The target is the phage terminase small subunit, P27 family.

Target sequence: MTKPEKTKEYKALRSAMLESLEARGMVEEPYTDKVREYMNFWCQLKRLEADVAERGVSVMDAKRGMPVENRSVSLAVQVSRQMLAIYTALGFKDEPSQGGGDDEL

Starting antibody Fv, numbered sequentially along each chain: VH: EVQLVESGAEVKKPGSSVKVSCKASGYIFNFYAMHWVRQAPGQGLEWMGGILPLFNLLFYAQKFQGRVTITADESTSTAYMELSSLRSEDTAVYYCARDNWDIPGAMDVWGQGTTVTVSS VL: QSALTQPASVSGSLGQSVTISCTGTSSNPVGYLGVSWYQQHPGKAPNLMIYESTRPSGVSNRFSGSKSGNTASLTISGLQAEDEADYYCSSNPYLLMVVFGGGTKLTVL

Backbone model:
């Protein structure tokens, strides 16, 4: 089974973030540690996405026979919030596909 | 400043489909959920569904399950809503709206609305 | 799906206060995630006025939100003519899934 960290998508995203930081001189351990942390959350998000794709956003509570929210949805939202906090703290303003921030054009 | 700009008004025949776009600017598109809400003439607001683009998490209101398809294009910061098998009852203004994260489901920025008219 | 109950209309005089209620059900409670309030003038998109008891930047302090049990309330003090609009509450029975109330038409006398 393909682990998220072994995919082309993982490697491309990690490299894009590190290259952007390098271009801004942010190459010390605190910055690279934040990229590692972001990529760990990214991997967790991929596993949560796979669970939601398999089980859906709502699952049956066996004890009461009534639907409840799939816990992977709430965890994915929490992980997404942490990833946004890291992304902004590292100074990213736009998604990589939109080009640079306000200063680059 | 955060902005959502929707595509222009549409006139459609019954049985066809419509695809409304919502171009976002002023924020990091992938990290915020985008909702779709419609309003028939003289009626209240009706939530249709949404997407969190970061990991392609899709939510659909049960009423629209099977007829609505919500997508996002991260490279253009654009969300899409496609409604198929149109009927006259689908005549409405269709809004996109951004989730604000502090309270999930609180829509802090809205598009201007896209009028879709379904008539023969 | 009017899973949240709002009065169809309320009215108040200029300078007075009005309260618009939003009551959940057992299947769609006014829950811990909160209730949002939207103002909509004719022909315009809705505008977020309150989420839980928090007022977004730029919204007049005449608008306030509260919750008691399974009922949320929007209070508008010092009524002005421009407050005449439709008001909607919303909640989310699941994270990121949304239900709206049926709406309340506010008439300023």
């Amino acid at each position: 089974m393909t682990k998220p960290e072994k995919t082309k998508e993982y490697k491309a995203l990690r490299s894009a973030m590190l290259e952007s930081l390098e271009a801004r001189g942010m190459v010390e351990e605190p910055y690279t540690d934040k990229v590692r942390e972001y990529m760990n959350f990214w991997c967790q998000l991929k596993r949560l996405e796979a669970d939601v794709a398999e089980r859906g956003v709502s699952v049956m509570d066996a004890k009461r026979g009534m639907p409840v929210e799939n816990r992977s949805v709430s965890l994915a939202v929490q992980v997404s919030r942490q990833m946004l906090a890291i992304y902004t703290a590292l100074g990213f303003k736009d998604e990589p596909s939109q080009g640079g921030g306000d200063d680059e054009l | 400043e955060v902005q959502l700009v929707e595509s222009g008004a549409e006139v459609k025949k019954p049985g066809s489909s419509v695809k409304v776009s919502c171009k976002a600017s002023g924020y990091i598109f992938n990290f915020y959920a985008m909702h779709w809400v419609r309003q028939a003439p003289g009626q209240g607001l009706e939530w249709m569904g949404g997407i969190l683009p970061l990991f392609n998490l899709l939510f659909y209101a049960q009423k629209f399950q099977g007829r609505v398809t919500i997508t996002a294009d991260e490279s253009t910061s654009t969300a899409y809503m496609e409604l198929s098998s149109l009927r006259s009852e689908d005549t409405a203004v269709y809004y996109c709206a951004r989730d604000n994260w502090d309270i999930p489901g609180a829509m802090d920025v809205w598009g201007q609305g896209t009028t879709v008219t379904v008539s023969s | 799906q009017s899973a949240l109950t709002q009065p169809a209309s309320v009215s108040g005089s200029l300078g007075q206060s009005v309260t618009i209620s939003c009551t959940g059900t057992s299947s769609n409670p006014v829950g811990y995630l909160g209730v949002s309030w939207y103002q909509q003038h004719p022909g315009k998109a809705p505008n977020l006025m309150i989420y839980e008891s928090t007022r977004p930047s730029g919204v007049s302090n005449r608008f306030s939100g509260s919750k008691s049990g399974n009922t949320a309330s929007l209070t508008i003090s010092g009524l002005q003519a421009e407050d005449e609009a439709d008001y909607y509450c919303s909640s989310n029975p699941y994270l990121l899934m949304v239900v709206f109330g049926g709406g309340t038409k506010l008439t300023v006398l």

All structures and outcomes here come from prediction, and none has been measured.

Problem: What happens when VH Phe55, in CDR-H2, changes to Tyr?

Solution: The variant is inferior by the score, so the starting design remains the baseline. Phe55 rests against target Leu45, Glu49 and Ala76, whereas Tyr gives no reliable model of the complex. The added hydroxyl may be hard to accommodate against this partly nonpolar patch.

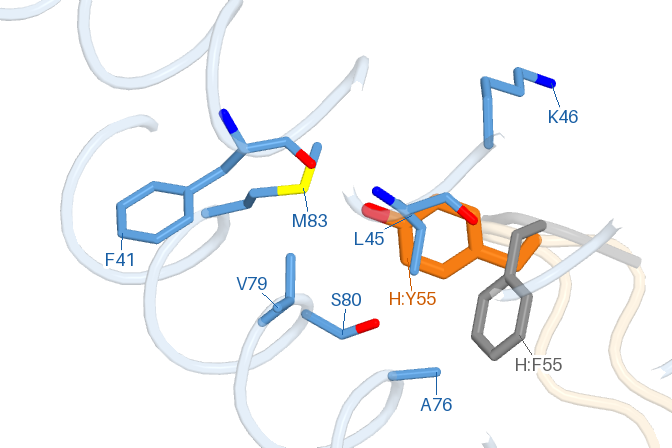
VH Phe55 (gray) to Tyr (orange), placed on the baseline pose, with target residues including Leu45, Ala76 and Ser80 in blue. Throughout, dashed lines are the polar contacts of just the one model drawn; only those that persist from model to model count as bonds in the text.

Problem: How does VH Trp101 to Met, in CDR-H3, fare?

Solution: By the score it is superior, and it becomes the baseline. Trp101 lies against target Val77, Ser80 and Arg81, with a backbone hydrogen bond to Arg81. Met only grazes Val77 and Arg81, and VH Phe59 loses touch with target Val73. However, VH Asp102 gains a salt bridge to Arg81, so the slimmer side chain may help by letting those charges meet.

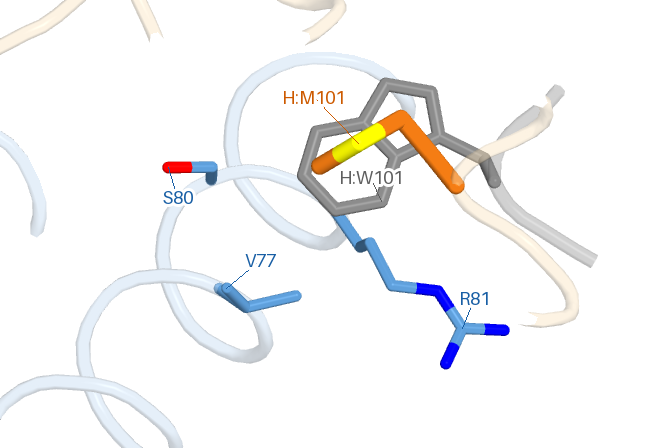
VH Trp101 to Met, with target Val77, Ser80 and Arg81.

Problem: What does VH Phe55 to Val do?

Solution: Val is superior by the score and is carried forward. Of the ring's contacts with target Leu45, Glu49 and Ala76, it keeps only Leu45 in this model, but VH Phe59 now settles against target Val57 and Val73. A compact nonpolar residue may let the whole loop sit better.

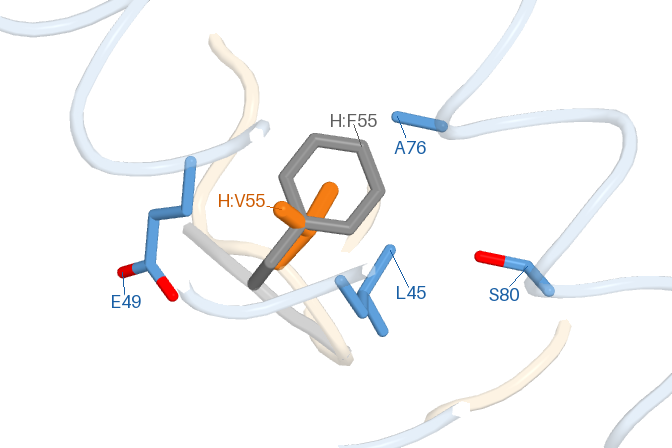
VH Phe55 to Val, with target Leu45, Glu49, Ala76 and Ser80.

Problem: Where does VH Gly26 to Asn, in CDR-H1, leave the design?

Solution: The two are about level by the score, and Gly stays. Either residue merely brushes target Asp94, suggesting that this position contributes little to the interface.

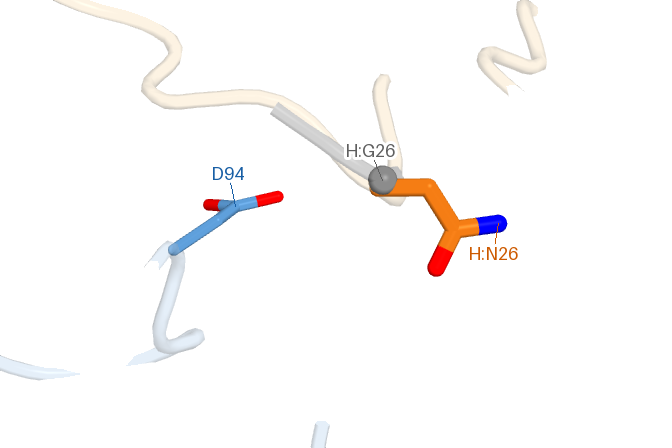
VH Gly26 to Asn, beside target Asp94.

Problem: What if VH Val55 changes to Lys?

Solution: This step is far inferior by the score. Val55 touches target Leu45, while the Lys variant cannot be placed with confidence. Target Glu49 offers an opposite charge nearby, but that probably does not repay the cost of putting a long, charged side chain against a leucine.

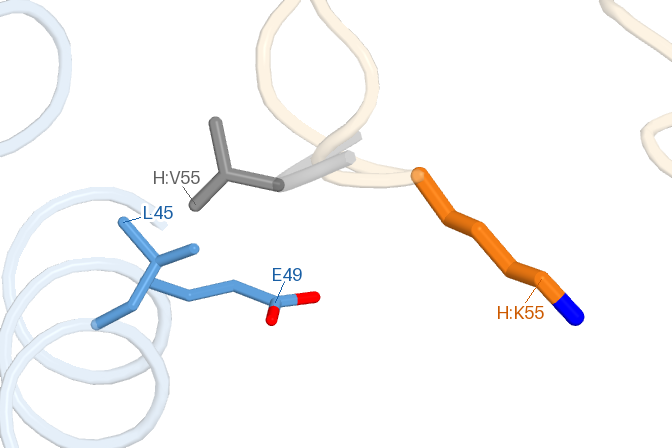
VH Val55 to Lys, placed on the baseline pose, with target Leu45 and Glu49.

Problem: How does VH Ile28 to Thr, in CDR-H1, compare?

Solution: Thr is inferior by the score. In the baseline, Ile28 nestles against target Tyr87, Lys93 and Asp94, and the mutation loses the Lys93 contact. Being smaller and more polar, Thr likely offers too little hydrocarbon surface to span this patch.

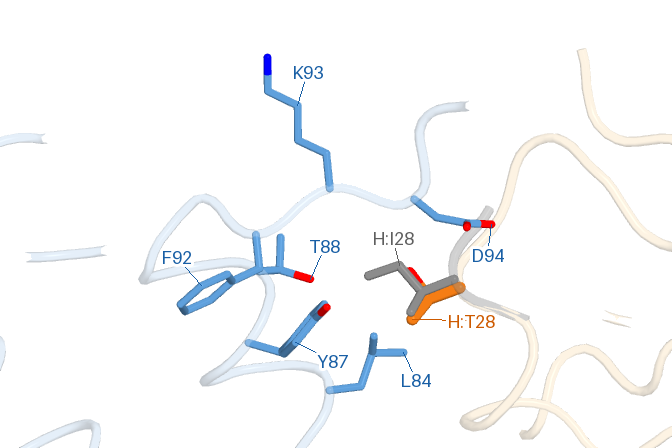
VH Ile28 to Thr, with target residues including Tyr87, Lys93 and Asp94.

Problem: What comes of VH Met101 to Glu?

Solution: The result is inferior by the score, so Met stays. In the current baseline, Met101 makes a backbone hydrogen bond to target Arg81, whereas Glu hardly reaches that residue and forms no salt bridge. With VH Asp102 next door, a second acid may add a cost in shedding water without finding a partner.

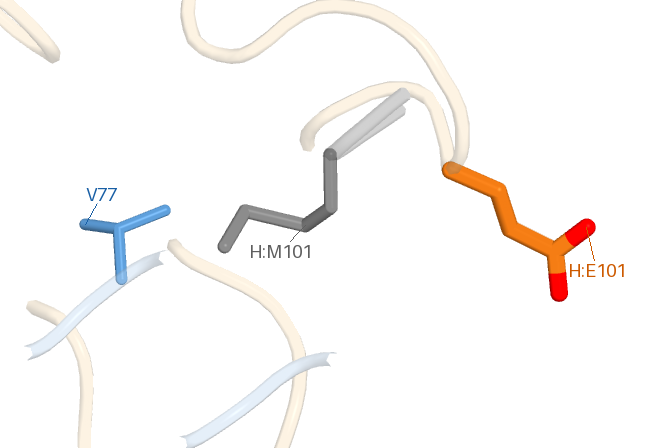
VH Met101 to Glu, beside target Val77.

Problem: What is the effect of VH Leu52 to Lys, in CDR-H2?

Solution: By the score, Lys is far inferior. Leu52 only skims target Val77 and Ser80, yet the mutation leaves no dependable binding pose. Such light contacts do not explain so large a drop, though burying a charge could contribute.

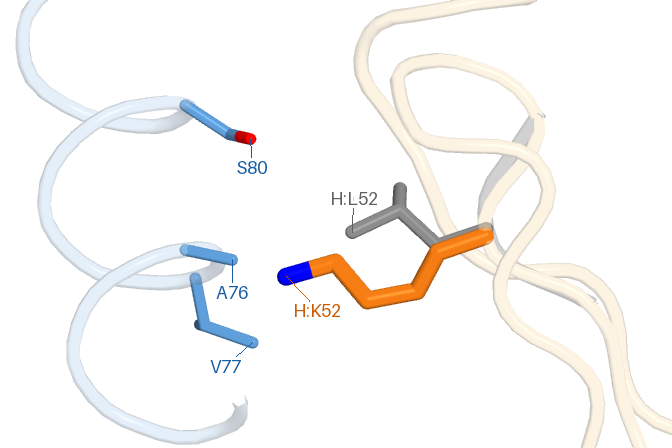
VH Leu52 to Lys, placed on the baseline pose, with target Ala76, Val77 and Ser80.

Problem: How do VH Phe31 to Met and VH Val55 to Leu fare together?

Solution: The pair is far inferior by the score. In the baseline, Phe31 of CDR-H1 sits among target Tyr38, Met83, Leu84 and Tyr87, and Val55 meets target Leu45. The variant has no trustworthy pose. Removing a ring from that hydrophobic cluster is a plausible cause, but this step cannot separate the two mutations.

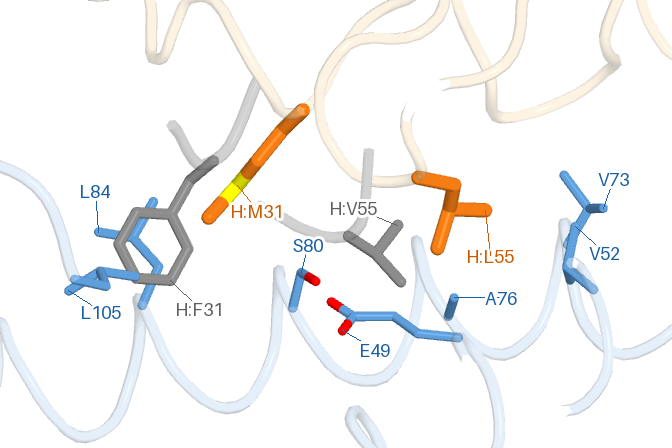
VH Phe31 to Met and Val55 to Leu, with target residues including Glu49, Ala76 and Leu84.

Problem: What follows from VH Asn30 to Ser, in CDR-H1?

Solution: Ser is superior by the score and joins the baseline. Asn30 has no consistent partner at this stage, while Ser hydrogen bonds to target Glu95 through both backbone and side chain. Glu95 also gains a backbone hydrogen bond from VH Phe29 and contact with VH Ile28. The short hydroxyl side chain seems to help the loop cradle this acid, outweighing the new proximity of negatively charged VH Glu74.

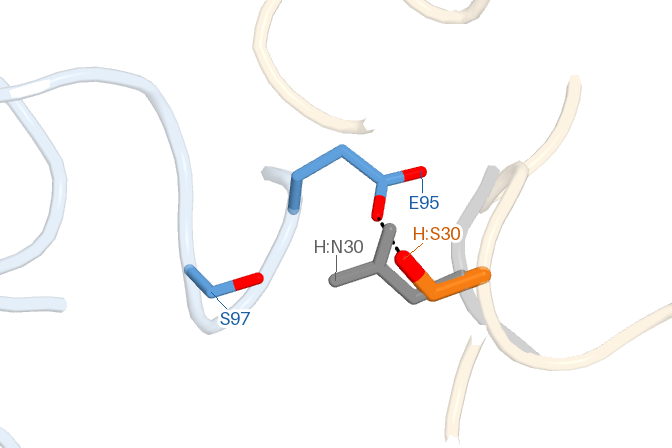
VH Asn30 to Ser, with target Glu95 and Ser97.

Problem: How does the design respond to VH Leu54 to Trp, in CDR-H2?

Solution: It comes out far inferior by the score. Leu54 fits against target Leu45, Ser80 and Met83, but with Trp the prediction finds no convincing arrangement. The double ring is probably too bulky for this space on the target's helices.

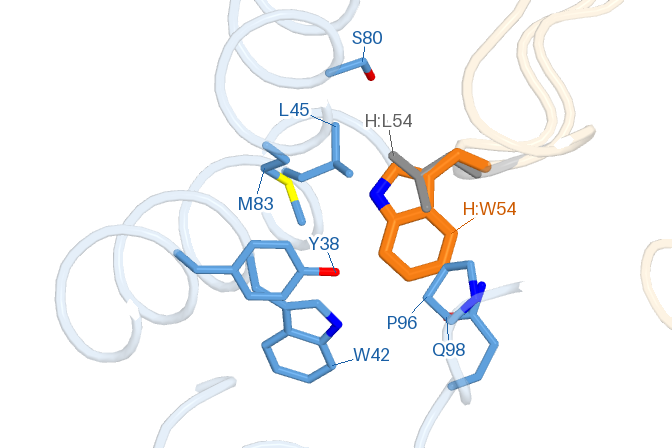
VH Leu54 to Trp, with target residues including Trp42, Leu45, Ser80 and Met83.

Problem: What about combining VH Ile28 to Thr with VL Tyr94 to Gly, in CDR-L3?

Solution: The combination is far inferior by the score. Thr28 keeps target Tyr87 but gives up Lys93 and Glu95. Tyr94 leans on target Val68 and Glu69, whereas Gly scarcely meets Glu69. VH Phe31 does gain contact with target Tyr38. Thr28 is already unfavorable alone on an earlier baseline, so both mutations may contribute, in unknown shares.

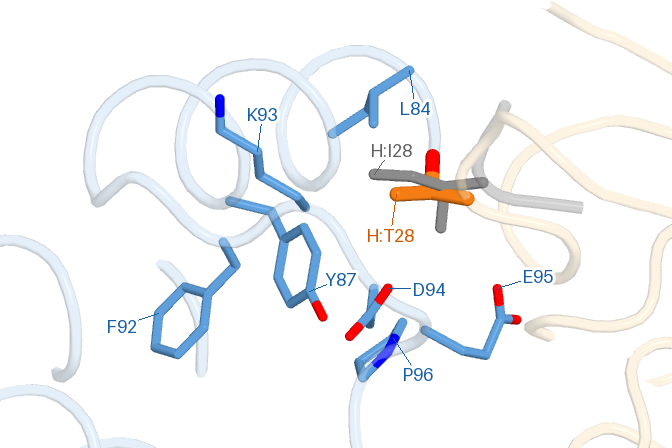
VH Ile28 to Thr, with target residues including Tyr87, Lys93 and Glu95.

Problem: What does VL Tyr94 to Ala do by itself?

Solution: Ala is inferior by the score. It has no lasting contact to replace those of Tyr with target Val68 and Glu69. VL Leu95 also loses its backbone hydrogen bond to Glu69, and VH Val55 loses a contact it makes with target Glu49 in this baseline. The ring appears to steady CDR-L3 against the target's strand.

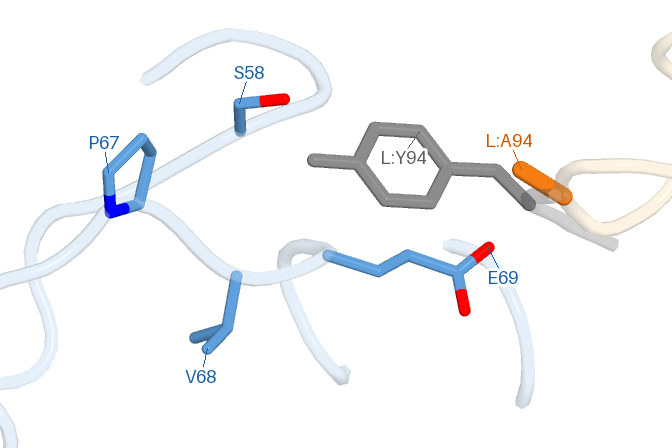
VL Tyr94 to Ala, with target Ser58, Pro67, Val68 and Glu69.

Problem: How does VH Tyr32 to Gly, in CDR-H1, turn out?

Solution: By the score, the mutation is inferior. Tyr32 presses against target Leu84, and Gly holds no stable contact. Removing the ring probably uncovers nonpolar surface and may also loosen the loop.

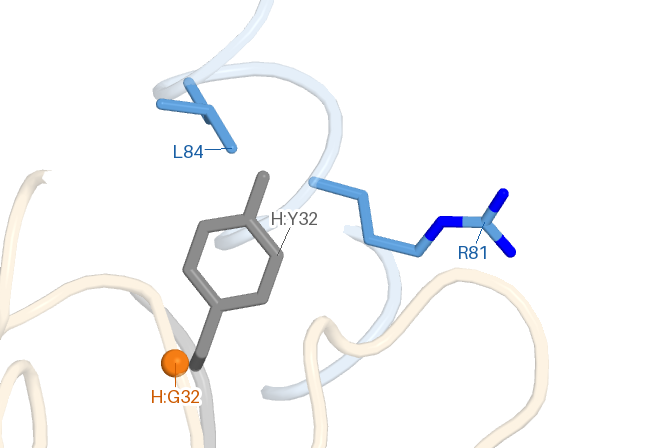
VH Tyr32 to Gly, with target Arg81 and Leu84.

Problem: What happens with VH Asp102 to Trp, in CDR-H3?

Solution: Trp proves inferior by the score. It lies against target Arg81, but the salt bridge that Asp makes there is gone. Although aromatic rings can pair well with arginine, this site seems better served by an opposite charge.

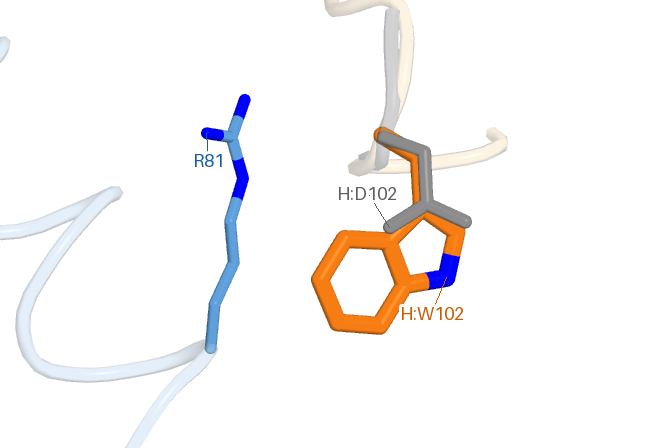
VH Asp102 to Trp, beside target Arg81.

Problem: Where do VH Tyr32 to Phe and VH Leu54 to Ile take the design?

Solution: Together they are superior by the score, and both enter the baseline. Phe32 preserves the contact with target Leu84, which evidently needs no hydroxyl. Ile54 keeps target Leu45 but drops Ser80 and Met83. These contacts do not explain the gain, and neither mutation can be credited alone.

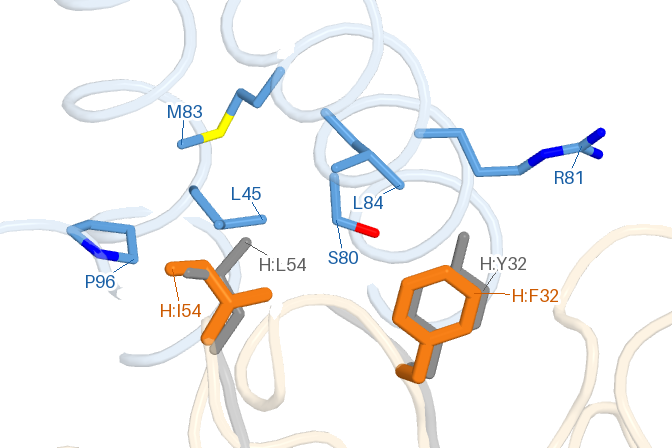
VH Tyr32 to Phe and Leu54 to Ile, with target residues including Leu45, Ser80, Met83 and Leu84.

Problem: How does VH Leu52 to Asn compare with the baseline?

Solution: Asn is far inferior by the score, and Leu stays. The faint contacts of Leu with target Val77 and Ser80 give way to a complex that cannot be modelled reliably. Since Lys also fares badly here, charge alone is an unlikely explanation. Leu may instead support the shape of CDR-H2 or shield a nonpolar spot.

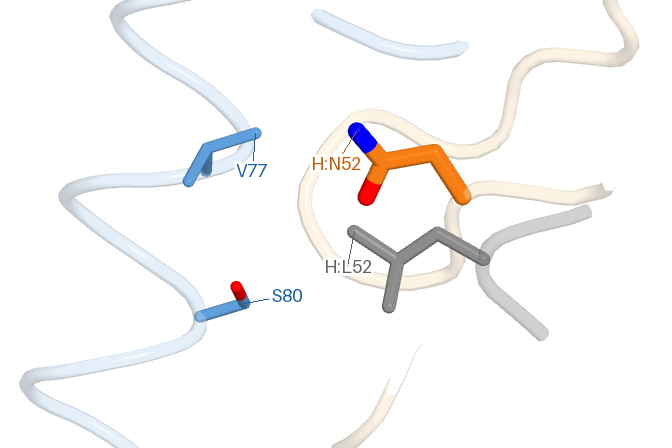
VH Leu52 to Asn, placed on the baseline pose, with target Val77 and Ser80.

The best design overall carries VH Asn30 to Ser, Tyr32 to Phe, Leu54 to Ile, Phe55 to Val and Trp101 to Met, with VL unchanged. It is far superior to the start by the score, and its interface is predicted with confidence.

Final sequence: VH: EVQLVESGAEVKKPGSSVKVSCKASGYIFSFFAMHWVRQAPGQGLEWMGGILPIVNLLFYAQKFQGRVTITADESTSTAYMELSSLRSEDTAVYYCARDNMDIPGAMDVWGQGTTVTVSS VL: QSALTQPASVSGSLGQSVTISCTGTSSNPVGYLGVSWYQQHPGKAPNLMIYESTRPSGVSNRFSGSKSGNTASLTISGLQAEDEADYYCSSNPYLLMVVFGGGTKLTVL

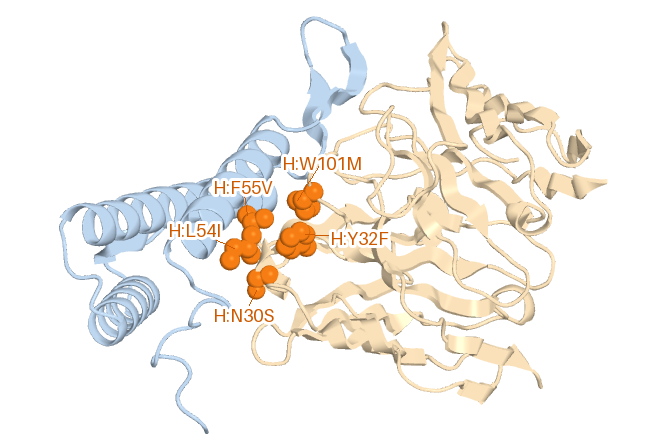
The final complex, with the target pale blue, the binder pale orange and the side chains that differ from the start as orange spheres.

Against this target, the predictions favor a mostly nonpolar surface of well-sized side chains. In CDR-H1, that means VH Ile28 against target Tyr87 and Lys93, with aromatic rings at VH positions 31 and 32 around target Leu84. In CDR-H2, it means keeping VH Leu52, with compact Ile54 and Val55 against target Leu45, while VH Leu57 and Phe59 cover target Val52, Val57 and Val73. VL Tyr94 supplies a ring against the target's strand at Val68 and Glu69.

The favored polar contacts are specific. VH Ser30 and the neighboring backbone hold target Glu95, VH Asp102 pairs with target Arg81 beside a flexible, uncharged VH Met101, and VL Leu95 makes a backbone hydrogen bond to target Glu69.

The predictions disfavor polar or charged replacements at VH positions 28, 52 and 55, an extra acid at VH 101, and bulky Trp at VH 54, 101 or 102. They also disfavor stripping the ring from VH 32 or VL 94. Even a residue that hardly meets the target, such as VH Leu52, can matter greatly to predicted binding.